Tuning a minibinder against a TlpA family disulfide reductase

The target, a TlpA family protein disulfide reductase from an Acidimicrobiia bacterium, has this sequence: MIPKLSALLVGLALIATSCGADSADPTVAPATTTAVTDAAPTTTGTASTSGPKLRGEPAPELEFTYFSDESPGSLADFAGTPVVLNFWASWCPACIAEMPDFQAVNAALGGQVQFVGVAIQDQRELSNSLAAETGVEYTLVEDLDGSTYQSIGGFAMPTTLFINELGEIVEQHNGTLFAEELESKIRELLLTG

The starting design is a helical minibinder of 90 residues: MSKEEFKQLLKEANPGSAEKLKALVREAEEEGDADKVLMLAWVLMGHVMQYDPKNAEKAKKAFKKKARRWLKKEGVSPEIRKIVEIYLKQ

Backbone model:
């Protein structure tokens, strides 16, 4: 139980992330809107409609290999549950720095969301040892040749995908996410209140 | 170092330039701040791995050489030592 890595590593690695304004404010603004309207009432009469909180774009296959037994897998293995998919590497200190915060949020959410860490273009033994040192307990997989990271247009590490239970990417975030912002995004994007 | 102080350090490090990162490493070396040297050298290696992959092996070798030297200095925090030592085993 040596929790020292999280505090020190957590901030040092932002150099590779955009400078302060990461291209600005990609935001879509204000709520105006629409999200609320289409869903419900006109569709099936009075039946209540169950489904993800927000719709997104269908994810590509997102293939990978499990650390645990080296078996092949893909995003489809987690269908039916919202997913937080985090791309990282041992050569990415910003990625390592945020992983304890990802674990803290994973523990706090109690299984409402599947966390998956995807190590890209890395030596398996090294990435496994560093992940263990961060204390993460969620699923770890590897993208052996980086092709899965390329398929989502990955260009800045770390990268986190917020994926709803239908396998749609609701948001792609580039750069570090520490516990408070990470949990807030998960609740806003993926969980009904 | 607090998370907020750390974030400010990284904003000052100006992402996207290996030349600037090399200068920051040199500055940390002149200050004798082994933790800062090790972390900034790791950031520099990661930058090369991500944006200049044809030089990735050279960057890894350079990081390992600097890390072996600076881990011998006084003042390396236990957390940084442990992470860097894991990397050096590879």

The site combines a largely nonpolar patch, formed by target Trp91, Pro93 and Ile96, with a helix bearing Leu126, Ser129, Leu130 and Glu133. Binder helix 3 covers the patch, and helix 5 lies against the target helix. Binder helix 1 reaches target Asp101 and Phe178.

All structures and binding effects described here come from computer modelling, not from experiments. Each trial makes substitutions in the parent sequence, meaning the best design up to that point.

Trial 1 introduces p.Arg69Lys, p.Ile80Met and p.Lys82Arg, and predicted affinity rises. Binder positions 69 and 80 have no lasting contact with the target before or after. On helix 5, Arg82 packs against target Glu133 and forms a salt bridge with it, just as lysine did. Arginine's broad guanidinium group may pair better with the carboxylate, but the gain cannot be assigned to one substitution. All three are carried forward.

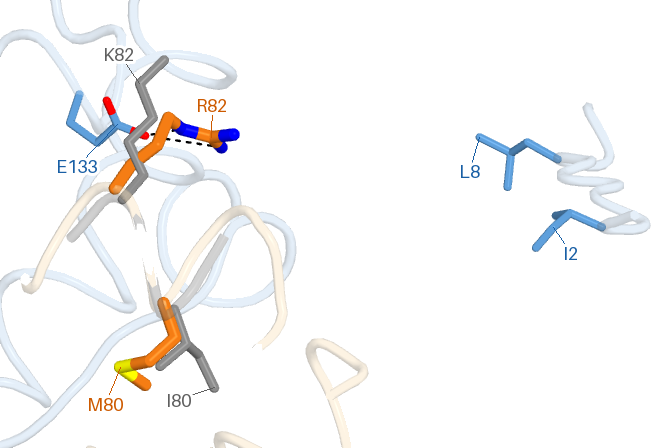
Binder p.Lys82Arg and p.Ile80Met with target Ile2, Leu8 and Glu133, showing old side chains in gray, new ones in orange and target residues in blue. Only one of the repeated predictions is pictured each time, with dashes for its possible hydrogen bonds; the text follows the consensus of the predictions, so the two can differ.

Trial 2 pairs p.Gln50Trp with p.Gln90Thr, and the predicted effect is negative. Gln50, on binder helix 3, rested against target Trp91 and hydrogen-bonded to the backbone of Phe155. Tryptophan reaches Trp91, Ile120 and Tyr149, but the hydrogen bond disappears and the binder shifts. At the binder's tail, Thr90 keeps the contact with target Leu126. Extra nonpolar contact may be a poor trade for a polar anchor here, and the parent sequence stays.

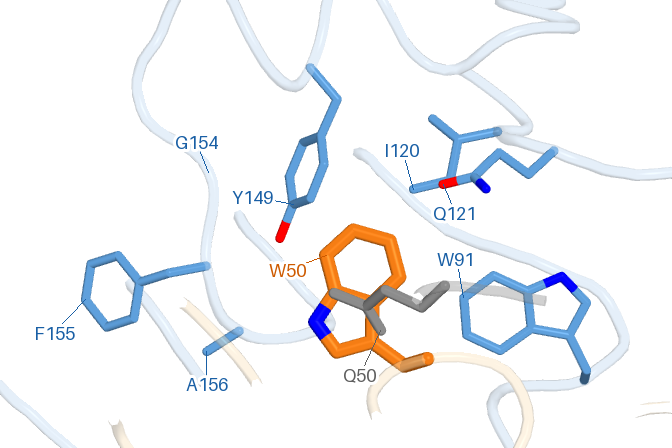
Binder p.Gln50Trp among target Trp91, Ile120, Tyr149 and Phe155.

In trial 3, p.Lys7Glu and p.Arg82Tyr are predicted to be very harmful. Binder Lys7, on helix 1, lay against target Phe178, while Arg82 paired with Glu133. The variant cannot be placed reliably, so its contacts are unknown. Losing two positive charges and adding a negative one plausibly suits this acidic site badly. The pair is dropped.

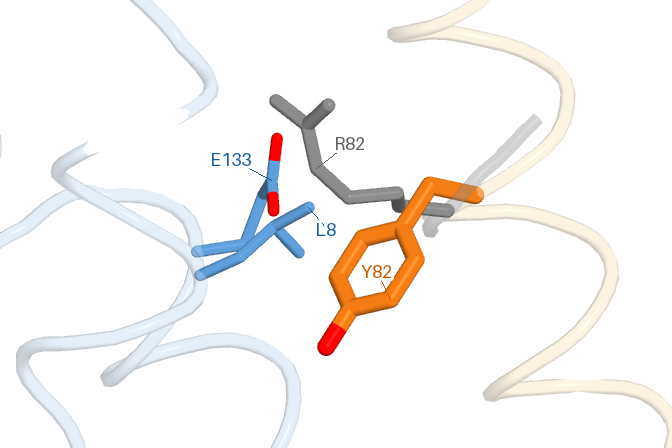
Binder p.Arg82Tyr with target Leu8 and Glu133.

With p.Ala13Leu, p.Gly16Asp and p.Asp35Asn in trial 4, predicted affinity goes up. Binder positions 13 and 16 sit in a loop and position 35 in helix 3, and none holds a steady target contact in either form. The binder does move, however. Its Lys7 gains a salt bridge to target Asp101, its Lys11 meets Phe178, and its Gln50 switches backbone partners from Phe155 to Met157. Meanwhile, binder Trp42 loses a hydrogen bond to the Ser90 backbone, and Ile83 eases away from Leu130. The benefit appears indirect, and all three substitutions join the parent sequence.

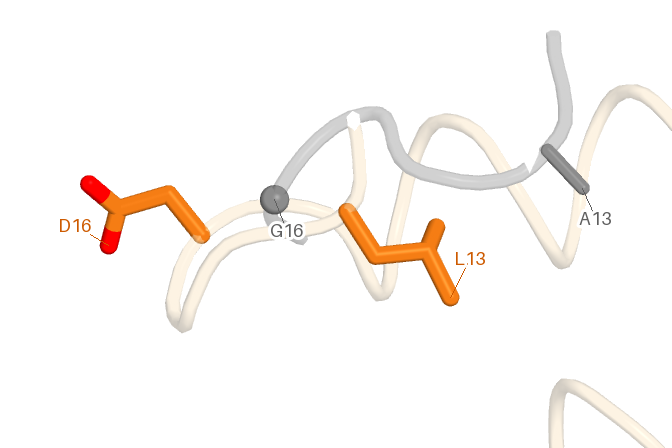
Binder p.Ala13Leu and p.Gly16Asp, with the old binder overlaid on the new pose and no target residue near enough to draw.

Trial 5 combines p.Met49Ser, p.Arg82Phe and p.Gln90Ile, and predicted affinity falls sharply. In the parent sequence, these binder positions contact target Trp91, Glu133 and Leu126, respectively. No dependable binding arrangement emerges for the variant. Serine is probably too small to cover a tryptophan ring as methionine does, and phenylalanine cannot form a salt bridge, but the effects cannot be separated. None is kept.

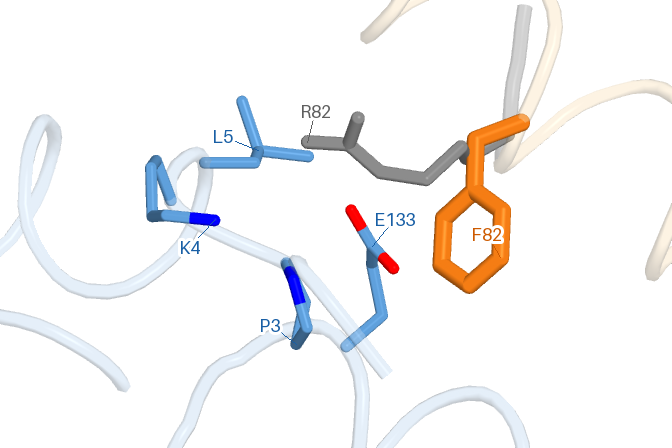
Binder p.Arg82Phe, overlaid on the earlier design's pose, with target Pro3, Lys4, Leu5 and Glu133.

For trial 6, which makes p.Leu40Val and p.Glu85Arg, the predicted effect is strongly positive. Neither binder position, on helices 3 and 5 respectively, touches the target consistently before or after, so the contacts do not explain the result. Valine might adjust the binder's internal packing, or the added positive charge might complement the acidic target from a distance. Both enter the parent sequence.

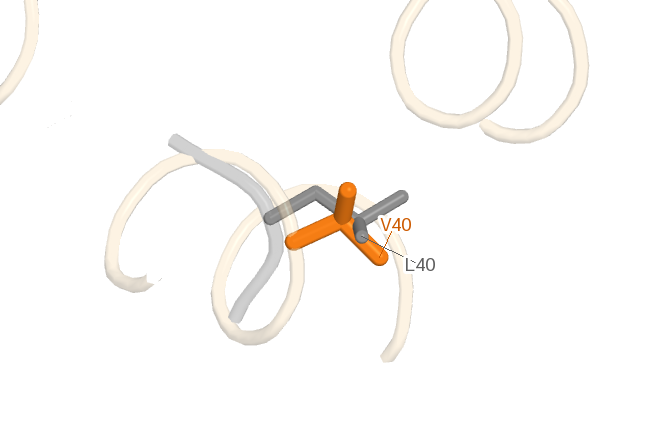
Binder p.Leu40Val, with no target residue close enough to appear.

Trial 7 tests p.Phe6Ala and p.Ile83Val, and predicted affinity drops steeply. Binder Phe6 only grazed target Ala97, and in the shifted complex Ala6 brushes Leu9 instead. Position 83 lightly touches target Leu130 and Glu133 with either side chain. Such faint contacts hardly account for the loss, although shrinking two hydrophobic residues could weaken the support beneath the binding face. The parent sequence is unchanged.

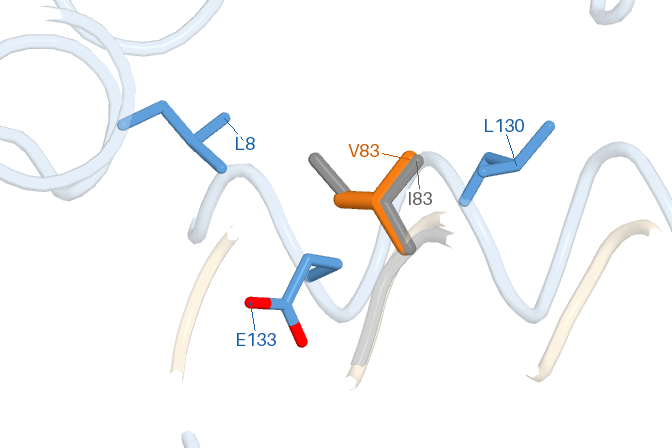
Binder p.Ile83Val with target Leu8, Leu130 and Glu133, the old binder overlaid on the new pose.

The substitutions of trial 8, p.Trp42Leu, p.Val43Leu and p.Tyr51Met, are together predicted to be highly harmful. All lie on binder helix 3. Trp42 spanned target Pro93 and Ile96, whereas leucine reaches only Pro93. Leu43 presses closer to Pro93 than valine did, and Met51 gives up tyrosine's slight contact with Ala156. As the binder shifts, its Gln50 trades packing on target Ala156 for Trp91, and its Lys11 leaves Phe178. A second leucine seemingly cannot make up for the broad tryptophan ring, and the set is discarded.

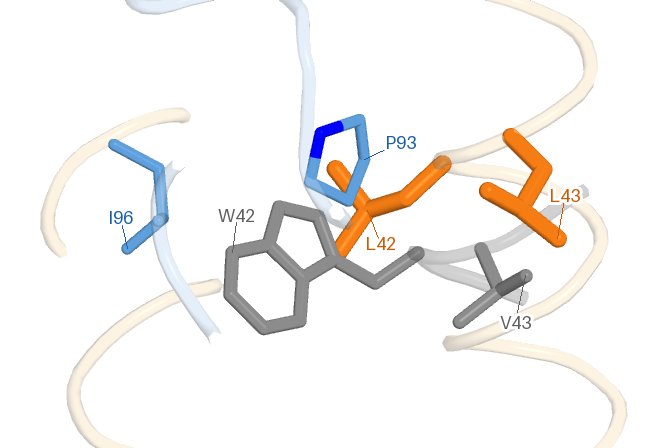
Binder p.Trp42Leu and p.Val43Leu beside target Pro93 and Ile96.

Trial 9 brings p.Phe6Val and p.Leu10Ala to helix 1, with a strongly negative predicted effect. Binder Val6 now settles against target Ala94 and Ala97, while Ala10 retains only a trace of leucine's contact with Ala94. Binder Lys3 takes over target Asp101 and gains Phe178, Lys7 switches from Asp101 to Glu181, and Lys11 loses Phe178. The smaller side chains apparently let the helix slide into a less favorable position despite its new contacts. Neither substitution is retained.

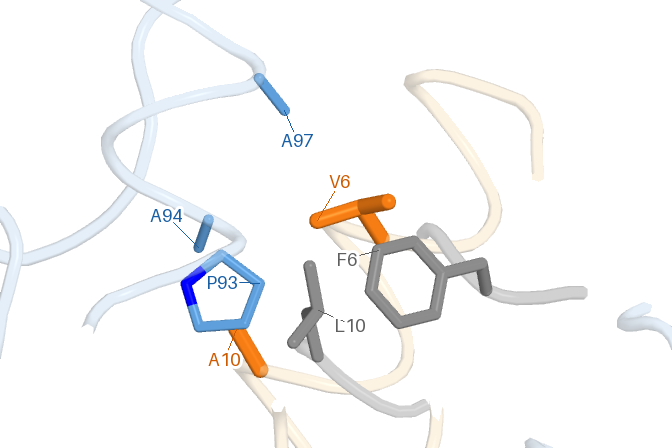
Binder p.Leu10Ala and p.Phe6Val with target Pro93, Ala94 and Ala97, the old binder overlaid on the new pose.

In trial 10, p.Lys7Arg and p.Gly46Arg send predicted affinity far down. Binder Lys7 engaged target Asp101 and Phe178, and Gly46, on helix 3, skimmed Trp91 and Pro93. The variant's placement is too uncertain to read contacts from. Arginine preserves the charge at position 7, so crowding at position 46, where glycine left room for the target, is the likelier cause. The parent sequence stands.

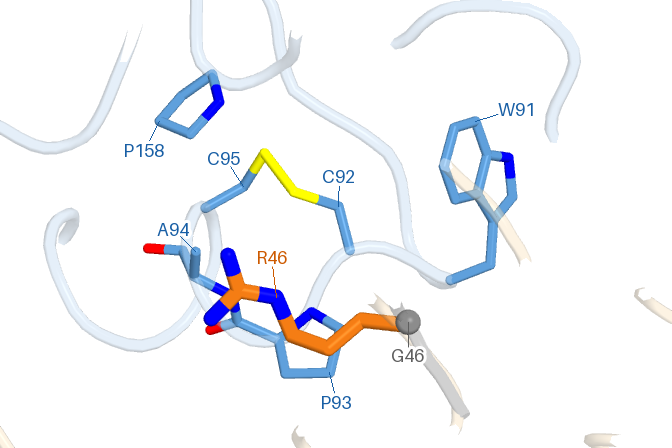
Binder p.Gly46Arg, overlaid on the earlier design's pose, near target Trp91, Cys92, Pro93 and Ala94.

Trial 11 makes p.Lys7Gly, p.Ile83Arg and p.Gln90Asn, and the combination is predicted to do considerable harm. Binder Gly7 loses both Asp101 and Phe178 on the target. Arg83 reaches further than isoleucine, contacting Ile96 and Leu130 and forming a salt bridge with Glu133, while Asn90 stays on Leu126. In the shifted complex, binder Phe6 gains target Pro93 and Ala94, and Trp42 replaces Tyr87 in bonding to the Ser90 backbone. Binder Lys11 and Gln50 lose their packing on Phe178 and Ala156. The new salt bridge does not appear to offset these losses, and the variant is set aside.

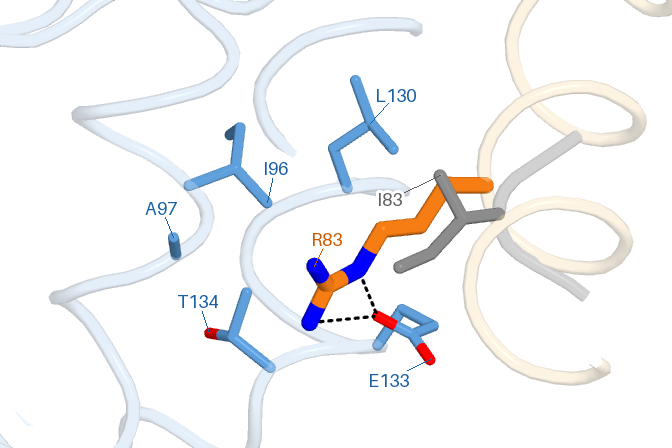
Binder p.Ile83Arg among target Ile96, Leu130 and Glu133.

When trial 12 applies p.Trp42Phe, p.Ala62Leu and p.Arg82Lys, predicted affinity falls a long way. Binder Phe42 holds target Pro93 but misses Ile96, as leucine did, suggesting that aromatic character alone is not enough. Lys82 still touches target Glu133 but forms no salt bridge, although it made one in the starting design. Position 62, on binder helix 4, remains out of steady contact. All three are left behind.

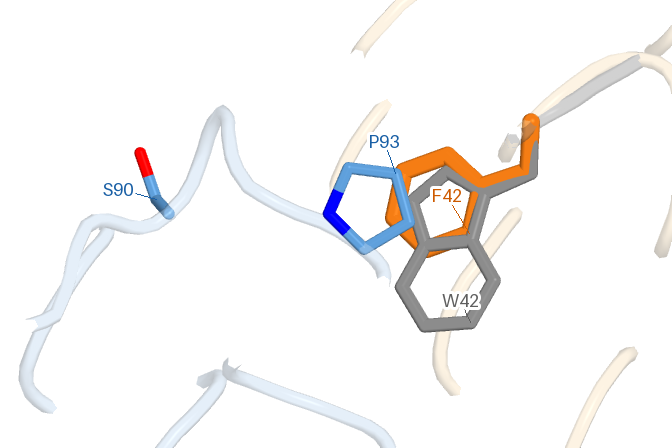
Binder p.Trp42Phe with target Ser90 and Pro93, the old binder overlaid on the new pose.

Trial 13 tries p.Trp42Arg with p.Glu79His, and the predicted effect is severely negative. Binder Trp42 covered target Pro93 and Ile96, while Glu79, on helix 5, only brushed Glu133. The modelling finds no convincing placement for this variant. A charged side chain is probably a poor cover for the nonpolar patch, though the histidine may also contribute. The parent sequence carries on.

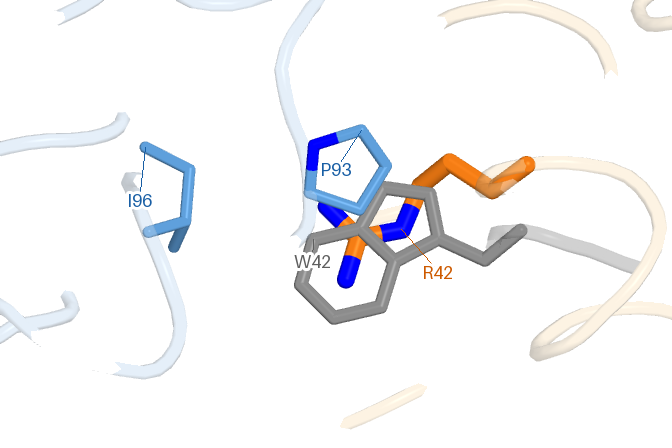
Binder p.Trp42Arg with target Pro93 and Ile96.

Predicted affinity after trial 14's p.Leu10Ile and p.Arg82Gln is much lower. Binder Ile10 adds target Pro93 to leucine's contact with Ala94, but neutral Gln82 loses the salt bridge and scarcely reaches Glu133. The binder shifts, bringing its Phe6 and Val43 onto Pro93 and its Ile83 onto Leu130, while its Tyr87 releases both Ser90 and Leu130. Losing the charge pair may have unsettled helix 5. Neither substitution is adopted.

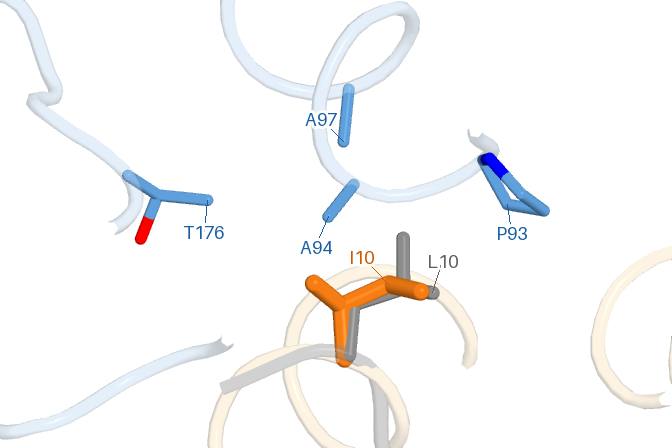
Binder p.Leu10Ile with target Pro93, Ala94, Ala97 and Thr176, the old binder overlaid on the new pose.

In trial 15, p.Lys7Met and p.Ile86Gln are predicted to be markedly harmful, and the complex is too uncertain to interpret. Methionine resembles the nonpolar stem of binder Lys7, which lay on target Phe178, but lacks the charge for Asp101. Glutamine puts a polar group where binder Ile86 rested on target Ser129 and Leu130. Either could explain the loss, and both are dropped.

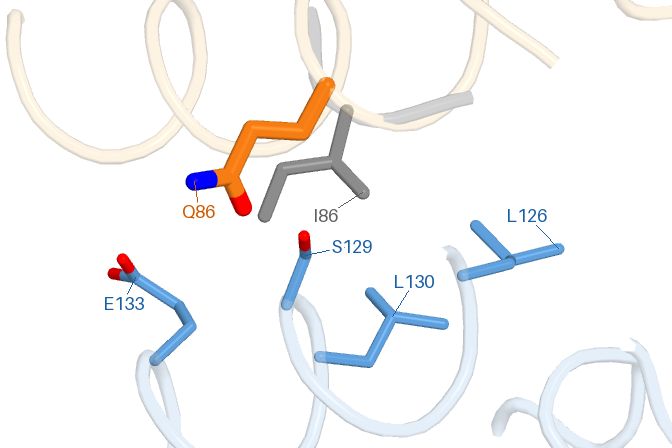
Binder p.Ile86Gln, overlaid on the earlier design's pose, with target Leu126, Ser129, Leu130 and Glu133.

Trial 16 joins p.Arg82Gln to p.Tyr87Asp, and predicted affinity plunges. The binder adopts a different pose, with Gln82 leaving target Glu133 and just grazing Ser129. Binder Tyr87 had hydrogen-bonded to the target's Ser90 backbone and leaned on Leu130, but the short, charged aspartate makes no lasting contact. Helix 5 seems to have lost two anchors at once, and the parent sequence remains.

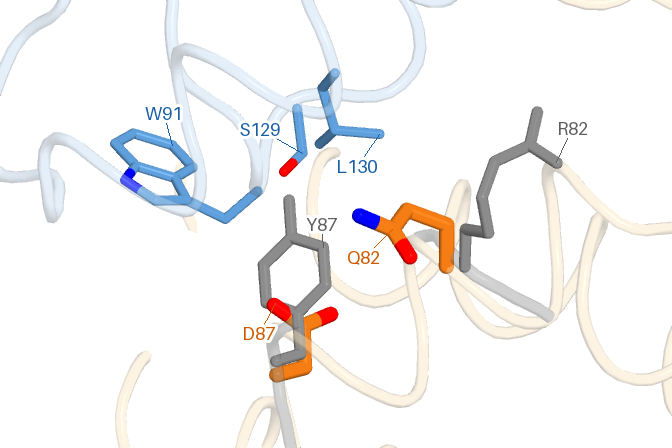
Binder p.Tyr87Asp and p.Arg82Gln with target Trp91, Ser129 and Leu130, the old binder overlaid on the new pose.

Trial 17 makes p.Lys11Arg and p.Gln90Asn, which are predicted to be harmless but bring no clear gain. The binder shifts, and its Arg11 keeps target Phe178 while losing lysine's salt bridge to Glu181. Asn90 contacts target Leu126 as glutamine did. That salt bridge may therefore be dispensable, and the asparagine looks an unlikely cause of the loss in trial 11. The parent sequence is kept.

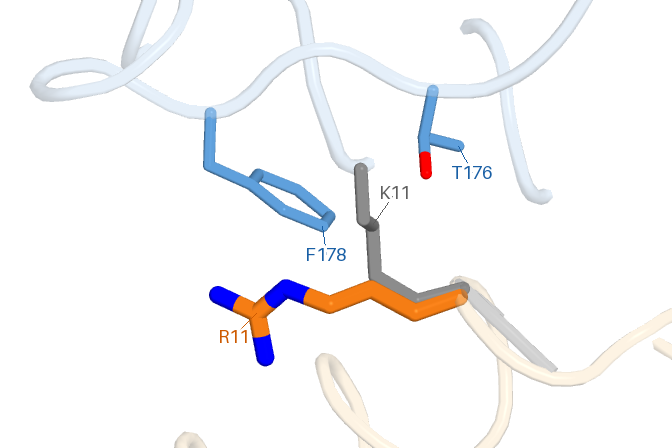
Binder p.Lys11Arg with target Thr176 and Phe178, the old binder overlaid on the new pose.

The best design is the one from trial 6, which also carries the substitutions of trials 1 and 4. Its interface is modelled with confidence, and its predicted binding is far better than that of the starting design.

Its sequence is: MSKEEFKQLLKELNPDSAEKLKALVREAEEEGDANKVLMVAWVLMGHVMQYDPKNAEKAKKAFKKKARKWLKKEGVSPEMRRIVRIYLKQ

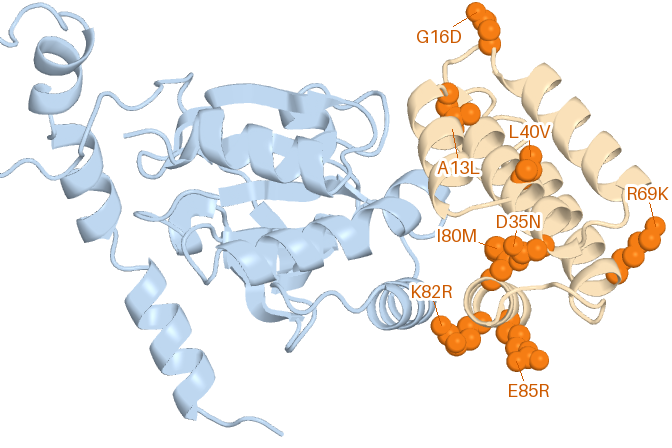
The final complex, with the target in pale blue, the binder in pale orange and side chains that differ from the start as orange spheres.

For this target, the predictions favor a hydrophobic center flanked by positive charges, though every trial changes several residues and individual roles remain inferences. On binder helix 3, they favor the large ring of Trp42 across target Pro93 and Ile96, Met49 against Trp91, and room left by Gly46. Polar Gln50 touches target Ala156 and bonds to the Met157 backbone.

On binder helix 1, the favored pattern is Lys7 engaging target Asp101 and Phe178, Leu10 against Ala94, and a long basic residue at position 11 on Phe178. On helix 5, it is Arg82 paired with target Glu133, hydrophobic Ile86 on Ser129 and Leu130, and Tyr87 linking Leu130 with the Ser90 backbone. Binder position 90, beside target Leu126, appears to accept either glutamine or asparagine.

The predictions disfavor variants that remove the positive charge at binder position 7 or 82, replace Trp42, crowd position 46 or shrink Phe6 and nearby hydrophobic residues. They favor preserving the main contacts while exploring positions outside the interface, where most of the retained substitutions lie.